# Mutations in a minibinder against a glycine cleavage system H protein

Target sequence: MSESRPSLWQRLFSWWPRHKAPEPSVTIKDGVWLEQRDQGHYRLGLSSDALDQIGEISFADLPVLDGDVLAEGDDILEVESDKAVENFKTPVAGTIIKVNEALITDPSRLNENSQSDNWVLDIQSH

Starting binder sequence: MEYELVWKPRRKYQKLRRLIVDEDGKEFWKYVGVAWFDPESGEFYALLFNGKIRILARVEILDYEELDDGTIVARVRVEELEAQ

The two are predicted to dock like this:
Amino acid sequence: MSESRPSLWQRLFSWWPRHKAPEPSVTIKDGVWLEQRDQGHYRLGLSSDALDQIGEISFADLPVLDGDVLAEGDDILEVESDKAVENFKTPVAGTIIKVNEALITDPSRLNENSQSDNWVLDIQSH
Amino acid sequence: MEYELVWKPRRKYQKLRRLIVDEDGKEFWKYVGVAWFDPESGEFYALLFNGKIRILARVEILDYEELDDGTIVARVRVEELEAQ
């Protein structure tokens, strides 16, 4: 009978850089990554390449709210840097579950370029 | 020092920008925070971004102009509030 002893390894995994997810469904379309979180439930965020092209981000604007129904190609985020203003669009249709308001009140978090800081919204596809 | 509120529909927060004059005397607008309307007080408030610090402020509309796309650009006075 082999029972794992999680005490030490659970401790180590709590430090592990998160997103060591062998999760399959992360794809990138037009600068927006999609992470499938459940059946028909996606998290959307900005790809690292798109963030790198924009430069140092100082501002973000969310033209959408929780519960909004989106069509593919609708605007979900505008970001502004010292170099450019870029608009990002949803690659999927669905109903917004939750927006990441921290992007608006603290947009400099996007400059950390990590998945926990660069997600935009969760959406339930139709 | 002159601030502008850039208001657009369907947003929880609006943009606040300030006119910056660089070392060469050139002027540009820089977004410096976000603002929102509080219906209970009937006033606008703002959160100013200052590096890692966020400063709460009260915003007074001085005048405004509505653009063709429905954007409202308002000249505003900003009064910083204590952080406590």
């Amino acid at each position: 009978m082999s029972e794992s002893r999680p005490s030490l390894w659970q401790r180590l995994f709590s430090w592990w850089p998160r997103h060591k997810a062998p999760e399959p469904s992360v794809t990138i379309k037009d600068g927006v990554w999609l992470e499938q979180r459940d059946q028909g439930h996606y998290r959307l965020g900005l790809s690292s390449d798109a963030l790198d092209q924009i430069g140092e981000i100082s501002f973000a604007d969310l033209p959408v709210l929780d519960g909004d129904v989106l069509a593919e190609g609708d605007d979900i985020l505008e970001v502004e840097s010292d170099k450019a203003v870029e608009n990002f669009k949803t690659p999927v249709a669905g109903t917004i579950i939750k927006v990441n308001e921290a992007l608006i009140t603290d947009p400099s978090r996007l400059n950390e370029n990590s998945q926990s800081d660069n997600w935009v919204l969760d959406i339930q596809s139709h | 020092m002159e601030y502008e509120l850039v208001w657009k529909p369907r947003r929880k927060y609006q943009k606040l920008r300030r006119l910056i004059v660089d070392e060469d005397g050139k002027e540009f607008w820089k977004y410096v925070g976000v603002a929102w309307f509080d219906p209970e007080s009937g006033e606008f408030y703002a959160l100013l971004f200052n590096g890692k610090i966020r400063i709460l402020a009260r915003v007074e509309i001085l005048d405004y102009e509505e653009l063709d796309d429905g954007t409202i650009v308002a000249r505003v006075r900003v009064e910083e509030l204590e952080a406590q």

The target was the lipoate-binding glycine cleavage system H protein from Lactobacillaceae, and the binder was an 84-residue miniprotein. The target site comprised strand residues Ser58, Phe59, Asp61, Asp68 and Glu80, loop residues Leu62, Pro63, Leu65 and Asp106, and helical residues Glu101, Ile104, Thr105, Pro107, Ser108 and Glu112.

All structures and binding effects were computed rather than measured. Each variant was compared with its parent, the best design at that point. The first parent was the starting binder, which could not be placed reliably on the target.

## 1. p.Tyr13Arg

The p.Tyr13Arg mutation was predicted to reduce affinity. It exchanged an aromatic ring in a binder loop for a flexible, positive side chain. Neither design had a dependable binding geometry, so no contact explained the loss, but adding positive charge here evidently did not suit this acidic site. The parent was retained.

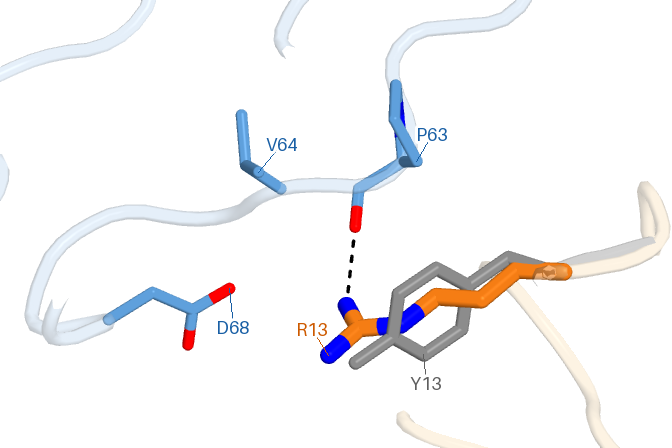
Close-up of p.Tyr13Arg near target Pro63, Val64 and Asp68, with the old binder laid onto the new pose (old side chain gray, new orange, target residues blue). These views use one predicted model apiece and draw its polar contacts as dashes; the description keeps to bonds found in a majority of the models.

## 2. p.Val34Ile

Against the parent, p.Val34Ile gave equivalent predicted binding. The slightly larger side chain, on the binder's third strand, rested against target Ile104 and Thr105. That nonpolar contact was chemically reasonable but brought no clear advantage, and the mutation was not kept.

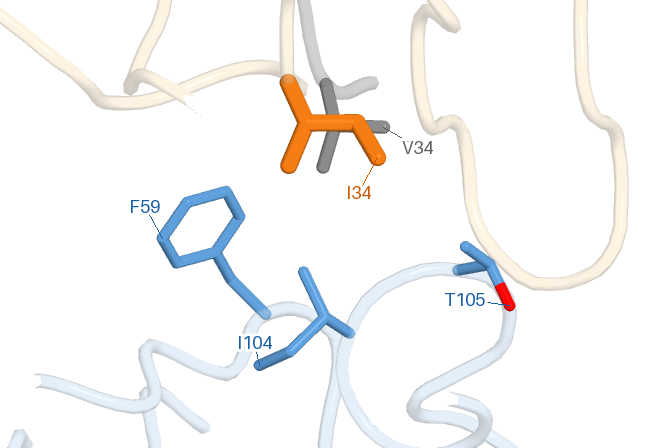
Close-up of p.Val34Ile with target Phe59, Ile104 and Thr105.

## 3. p.Arg10Lys

The p.Arg10Lys variant was expected to be just as able to bind as the parent. The new loop lysine only grazed target Leu62 to Leu65 and Asp68. Conserved charge and marginal contact were consistent with a neutral result, and binder Arg10 stayed.

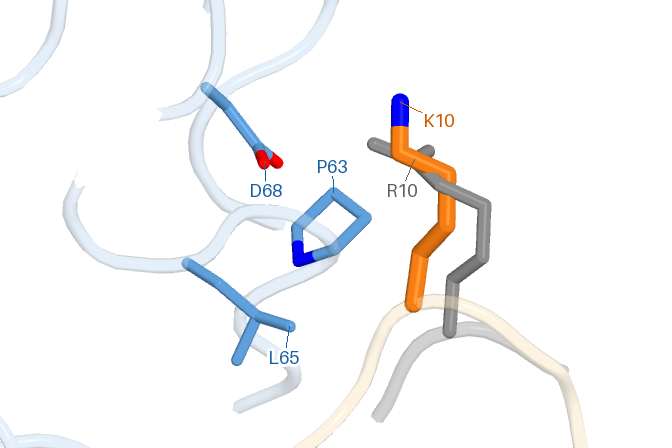
Close-up of p.Arg10Lys with target Pro63, Leu65 and Asp68.

## 4. p.Leu16Phe

The next variant, p.Leu16Phe, made no appreciable difference to predicted binding. It enlarged a hydrophobic residue on the binder's second strand, but the placement on the target remained uncertain and no contact could be assigned. It was not carried forward.

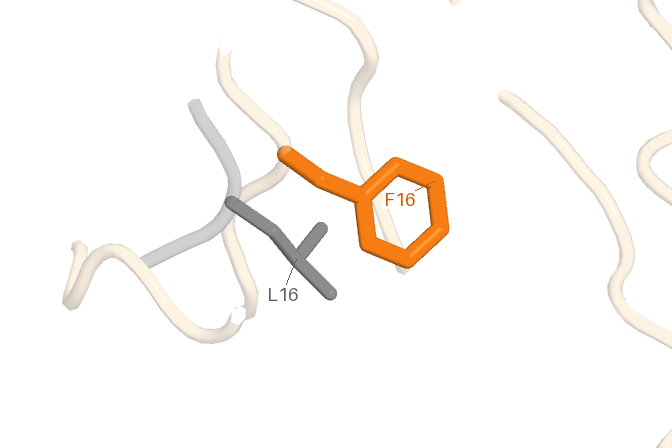
Close-up of p.Leu16Phe, with no target residue near enough to be drawn.

## 5. p.Phe49Ile

When p.Phe49Ile was introduced, predicted binding weakened. Neither design docked convincingly, leaving the cause unresolved. This position on the binder's fourth strand remained hydrophobic, which suggested that the size or flat shape of the ring mattered. Phenylalanine was retained.

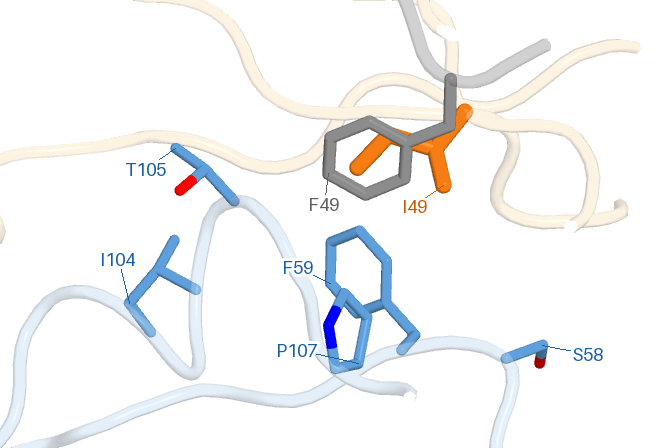
Close-up of p.Phe49Ile with target Phe59, Ile104, Thr105 and Pro107.

## 6. p.Leu47Phe/p.Arg54Glu

The p.Leu47Phe/p.Arg54Glu pair was computed to lower affinity. It added bulk to the binder's fourth strand and reversed a charge on the fifth. A glutamate could have been repelled by the acidic site, but without a reliable complex or separate variants, neither mutation could be blamed. Both were discarded.

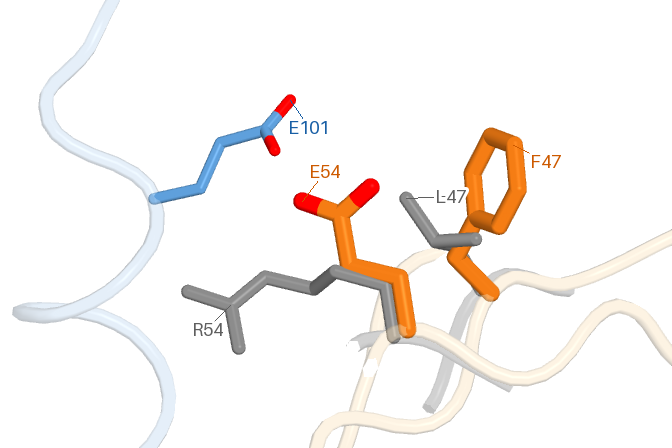
Close-up of p.Leu47Phe/p.Arg54Glu with target Glu101, the old binder laid onto the new pose.

## 7. p.Arg54His

Relative to the parent, p.Arg54His gave stronger predicted binding, and the complex now had a well-defined geometry. Binder His54 lay against target Asp106 and hydrogen-bonded both to that residue and to the backbone of target Thr105. A shorter polar side chain probably fitted this spot better than the long arginine. The variant became the parent.

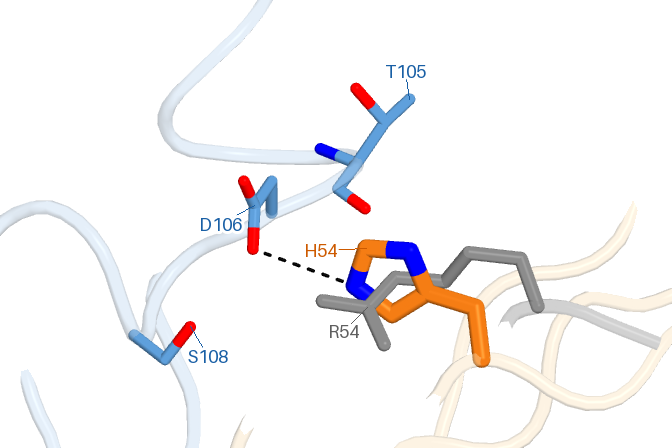
Close-up of p.Arg54His with target Thr105, Asp106 and Ser108.

## 8. p.Lys52Asp

The p.Lys52Asp variant was expected to be less able to bind. The binder's loop lysine had formed a salt bridge with target Glu112, whereas aspartate made no stable contact and presumably brought like charges together.

Elsewhere, binder Lys15 switched its salt bridge from target Asp61 to Glu78, binder Arg10 left target Leu65, and binder Arg11 met target Pro63. The mutation was dropped.

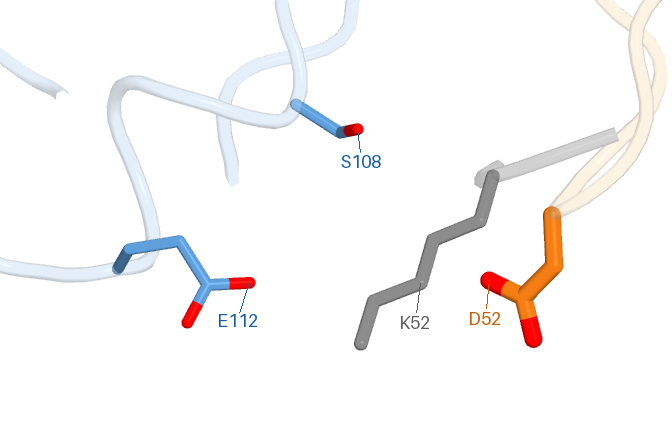
Close-up of p.Lys52Asp with target Ser108 and Glu112.

## 9. p.Lys12Glu/p.Phe49Leu

The following variant combined p.Lys12Glu/p.Phe49Leu and greatly impaired predicted binding. In the parent, binder Lys12 reached from its loop to form a salt bridge with target Glu101, while binder Phe49 nestled against target Phe59, Thr105 and Pro107. The variant had no reliable placement. Either charge reversal or loss of the ring could have been responsible, and neither mutation was kept.

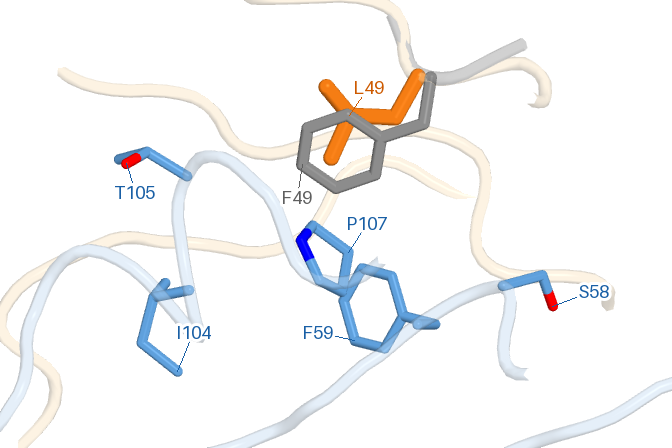
Close-up of p.Phe49Leu with target Phe59, Thr105 and Pro107, the variant laid onto the earlier design's pose.

## 10. p.Lys15Asn/p.Tyr31Phe

When p.Lys15Asn/p.Tyr31Phe was introduced, predicted binding fell sharply, and the geometry became uncertain. Binder Lys15, on the second strand, had lain along target Phe59 and formed a salt bridge with target Asp61. Binder Tyr31, on the third strand, had also contacted Phe59. Asparagine may have been too short to span Phe59 and Asp61, but loss of the tyrosine hydroxyl could not be excluded as the cause. The parent was retained.

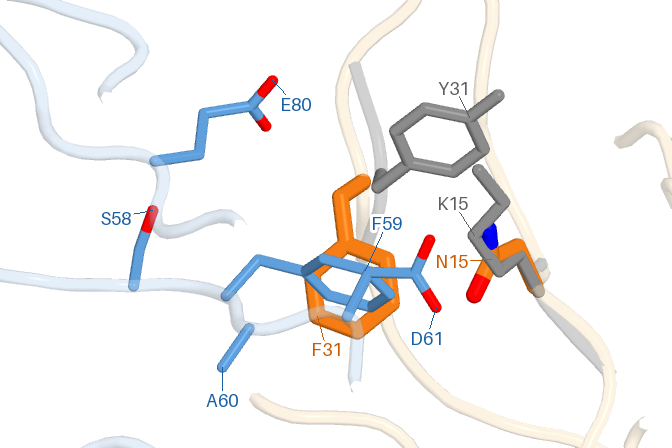
Close-up of p.Lys15Asn/p.Tyr31Phe with target Phe59, Asp61 and Glu80, the variant laid onto the earlier design's pose.

## 11. p.Tyr13Gln

In the modelled complex, p.Tyr13Gln was a strongly affinity-reducing change. Binder Tyr13 had covered target Ile104 and Thr105, and the variant could no longer be positioned with confidence. Like arginine earlier, glutamine probably lacked the broad, rigid face needed to bury these side chains. Tyrosine stayed.

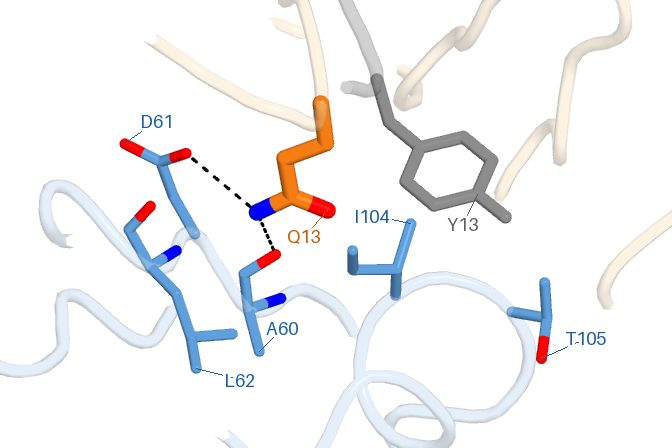
Close-up of p.Tyr13Gln with target Asp61, Leu62, Ile104 and Thr105.

## 12. p.Phe49Glu

Compared with the parent, p.Phe49Glu gave much weaker predicted binding and no dependable docking arrangement. It put a carboxylate where the binder's ring had met the largely nonpolar surface of target Phe59, Thr105 and Pro107. Burying a charge there was likely costly, and the earlier isoleucine result suggested that losing the ring was itself unfavorable. The variant was discarded.

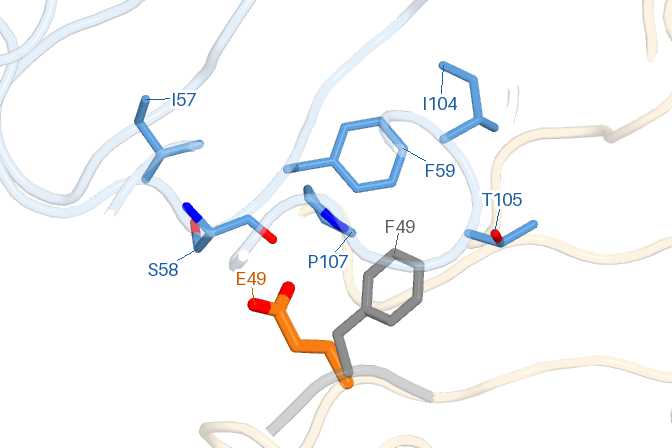
Close-up of p.Phe49Glu with target Phe59, Ile104, Thr105 and Pro107, the variant laid onto the earlier design's pose.

## 13. p.Lys15Gln

The p.Lys15Gln variant was expected to be far better able to bind. Glutamine preserved the contact with target Phe59 and replaced the salt bridge to target Asp61 with a hydrogen bond. Binder Lys8 now formed a salt bridge with Asp61, and binder Arg11 settled against target Pro63, although binder Val34 lost its packing against Phe59.

A neutral amide, longer than that of asparagine, may have held Asp61 while letting another positive side chain approach it. This variant became the parent.

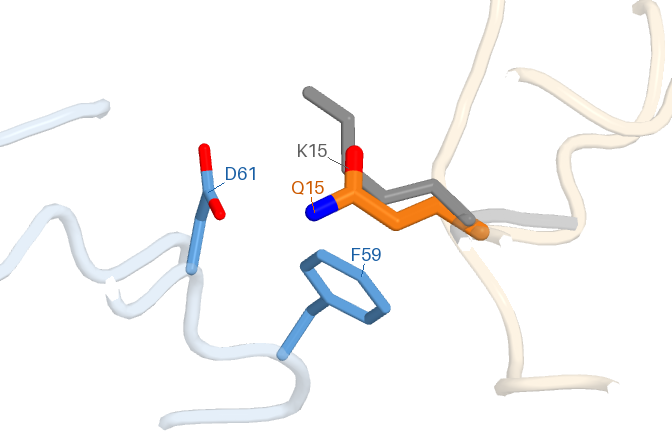
Close-up of p.Lys15Gln with target Phe59 and Asp61.

## 14. p.Tyr13Gln

The p.Tyr13Gln mutation was then examined in the new parent, where it severely harmed predicted binding. Binder Tyr13 had rested on target Thr105, and its replacement again left the complex poorly defined. The stronger background apparently did not relieve the need for the ring, which was retained.

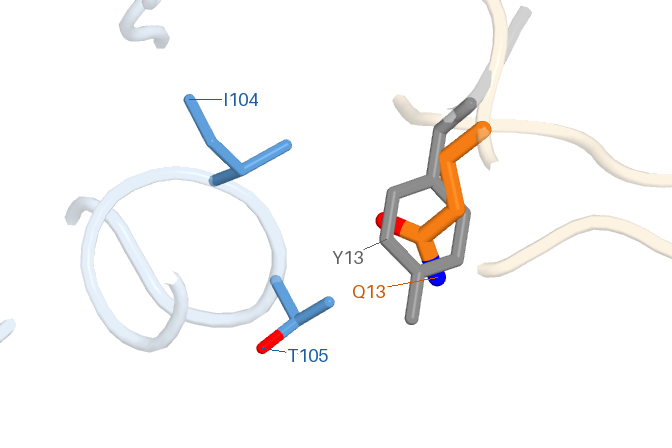
Close-up of p.Tyr13Gln with target Ile104 and Thr105, the variant laid onto the earlier design's pose.

## 15. p.Tyr31Ala/p.His54Leu

With p.Tyr31Ala/p.His54Leu, predicted binding was greatly weakened, and the binder shifted on the target. Binder Ala31 still touched target Phe59, but the backbone hydrogen bond from this position to target Glu80 disappeared. Binder Leu54 lay against target Asp106 but could not hydrogen-bond to it as histidine had.

Binder Lys8 and Gln15 also lost their bonds to target Asp61, while binder Val34 regained packing against Phe59. The damage could not be apportioned between the mutations, and both were dropped.

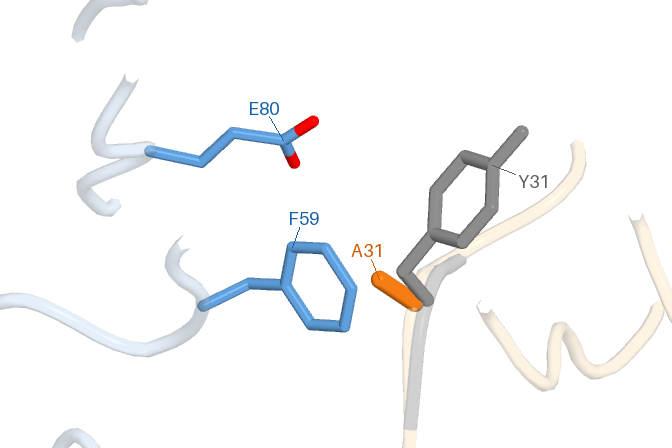
Close-up of p.Tyr31Ala with target Phe59 and Glu80, the old binder laid onto the new pose.

## 16. p.Tyr31Arg/p.Lys52Gln

The p.Tyr31Arg/p.Lys52Gln pair was computed to reduce affinity substantially. Binder Arg31 kept contact with target Phe59 and exchanged the backbone hydrogen bond for salt bridges with target Glu78 and Glu80. Binder Gln52 gave up the salt bridge to target Glu112 and merely brushed target Ser108.

Binder Val34 again met Phe59, and binder Lys8 and Gln15 again lost their bonds to target Asp61. The new salt bridges apparently did not offset these losses, though neither mutation was isolated. The parent was retained.

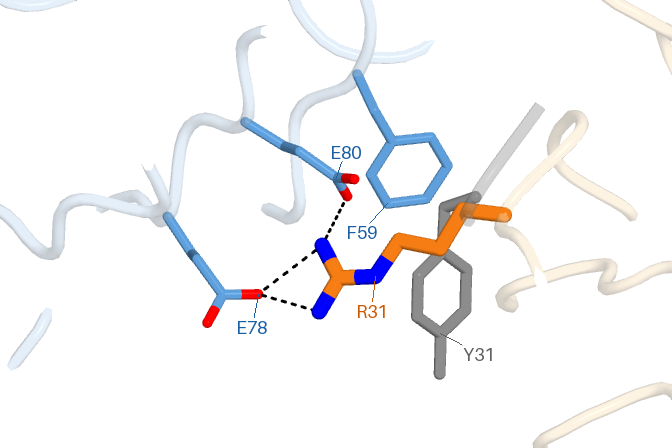
Close-up of p.Tyr31Arg with target Phe59, Glu78 and Glu80.

## 17. p.Lys8Phe

Against the parent, p.Lys8Phe gave far weaker predicted binding, with no trustworthy placement. The binder's loop lysine had formed a salt bridge with target Asp61, which a nonpolar ring could not reproduce. The result supported a substantial role for that charge pair, and Lys8 stayed.

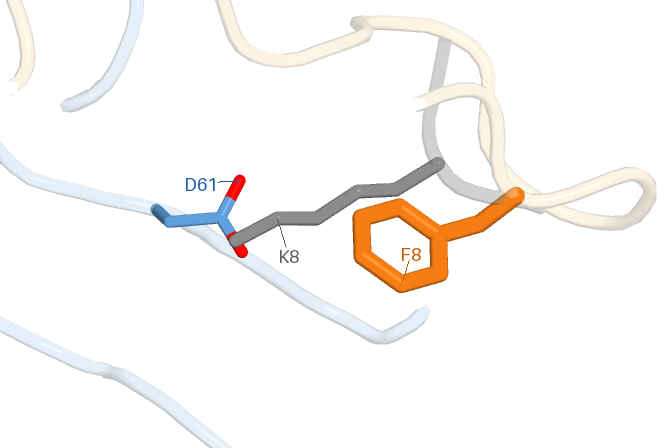
Close-up of p.Lys8Phe with target Asp61.

## 18. p.His54Gln

The p.His54Gln variant was expected to bind about as well as the parent. Glutamine maintained the packing and hydrogen bond with target Asp106 and also bonded to the backbone of target Thr105. This suggested that binder position 54 needed a medium-length hydrogen-bonding side chain rather than a ring specifically. With no clear gain, histidine was kept.

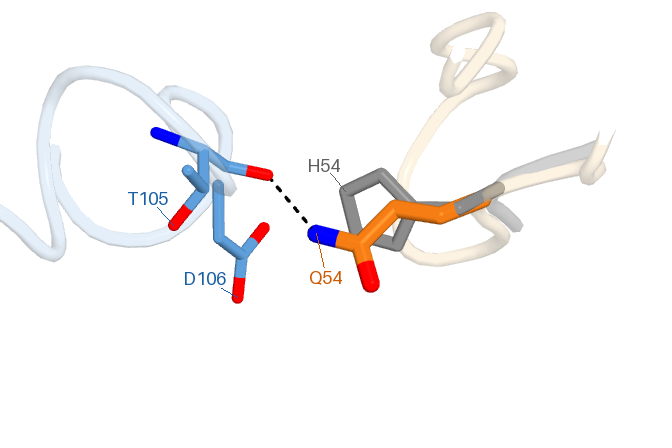
Close-up of p.His54Gln with target Thr105 and Asp106.

## 19. p.Trp7Gln/p.Val34Ile

The p.Trp7Gln/p.Val34Ile variant improved predicted binding. Position 7, on the binder's first strand, made no lasting target contact as either residue. Binder Val34 had only skimmed target Phe59 and Ile104, whereas isoleucine sat against target Thr105.

That added contact may have helped, but p.Val34Ile alone had been neutral in the starting binder, and an indirect effect of p.Trp7Gln remained possible. Both mutations were carried forward.

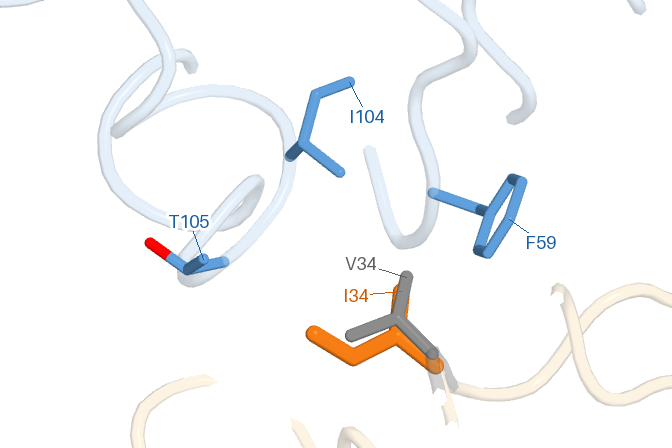
Close-up of p.Val34Ile with target Phe59, Ile104 and Thr105.

## The best design and the target's preferences

The best design carried p.Trp7Gln/p.Lys15Gln/p.Val34Ile/p.Arg54His. It was predicted to bind far better than the starting binder, through a confidently modelled interface.

Final binder sequence: MEYELVQKPRRKYQQLRRLIVDEDGKEFWKYVGIAWFDPESGEFYALLFNGKIHILARVEILDYEELDDGTIVARVRVEELEAQ

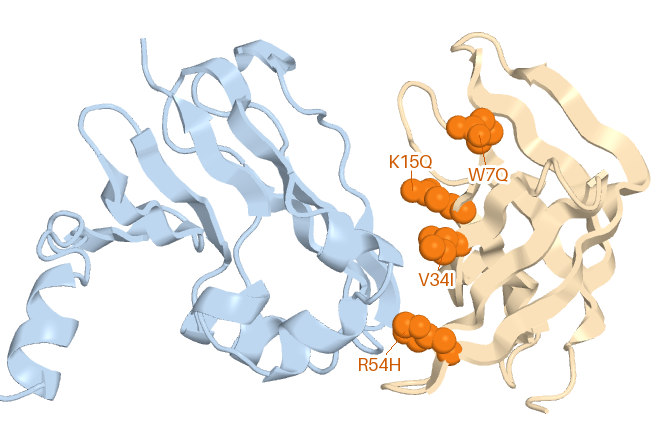
The whole final complex, with the target pale blue, the binder pale orange and the side chains that differ from the start shown as orange spheres.

The predictions favored aromatic cover over the target's nonpolar patch, with binder Phe49 against target Phe59, Thr105 and Pro107, and binder Tyr13 against Thr105. Binder Ile34 also met Thr105, and binder Tyr31 met Phe59, although the benefit of each in this interface was not isolated.

Around that patch, the predictions favored positive loop residues facing the target's acids. Binder Lys8 and Arg11 paired with target Asp61, Arg10 with target Asp68, Lys12 with target Glu101, and Lys52 with target Glu112. Single mutations supported Lys8 and Lys52 most directly. Positive charge was not preferred everywhere, however. Glutamine outperformed lysine at binder position 15, beside target Asp61, and histidine outperformed arginine at position 54, beside target Asp106, where glutamine served equally well.

By these predictions, a design should avoid losing the rings at binder positions 13 and 49, placing an acid opposite target Glu112, or disturbing the bonds from binder Lys8 and Gln15 to target Asp61.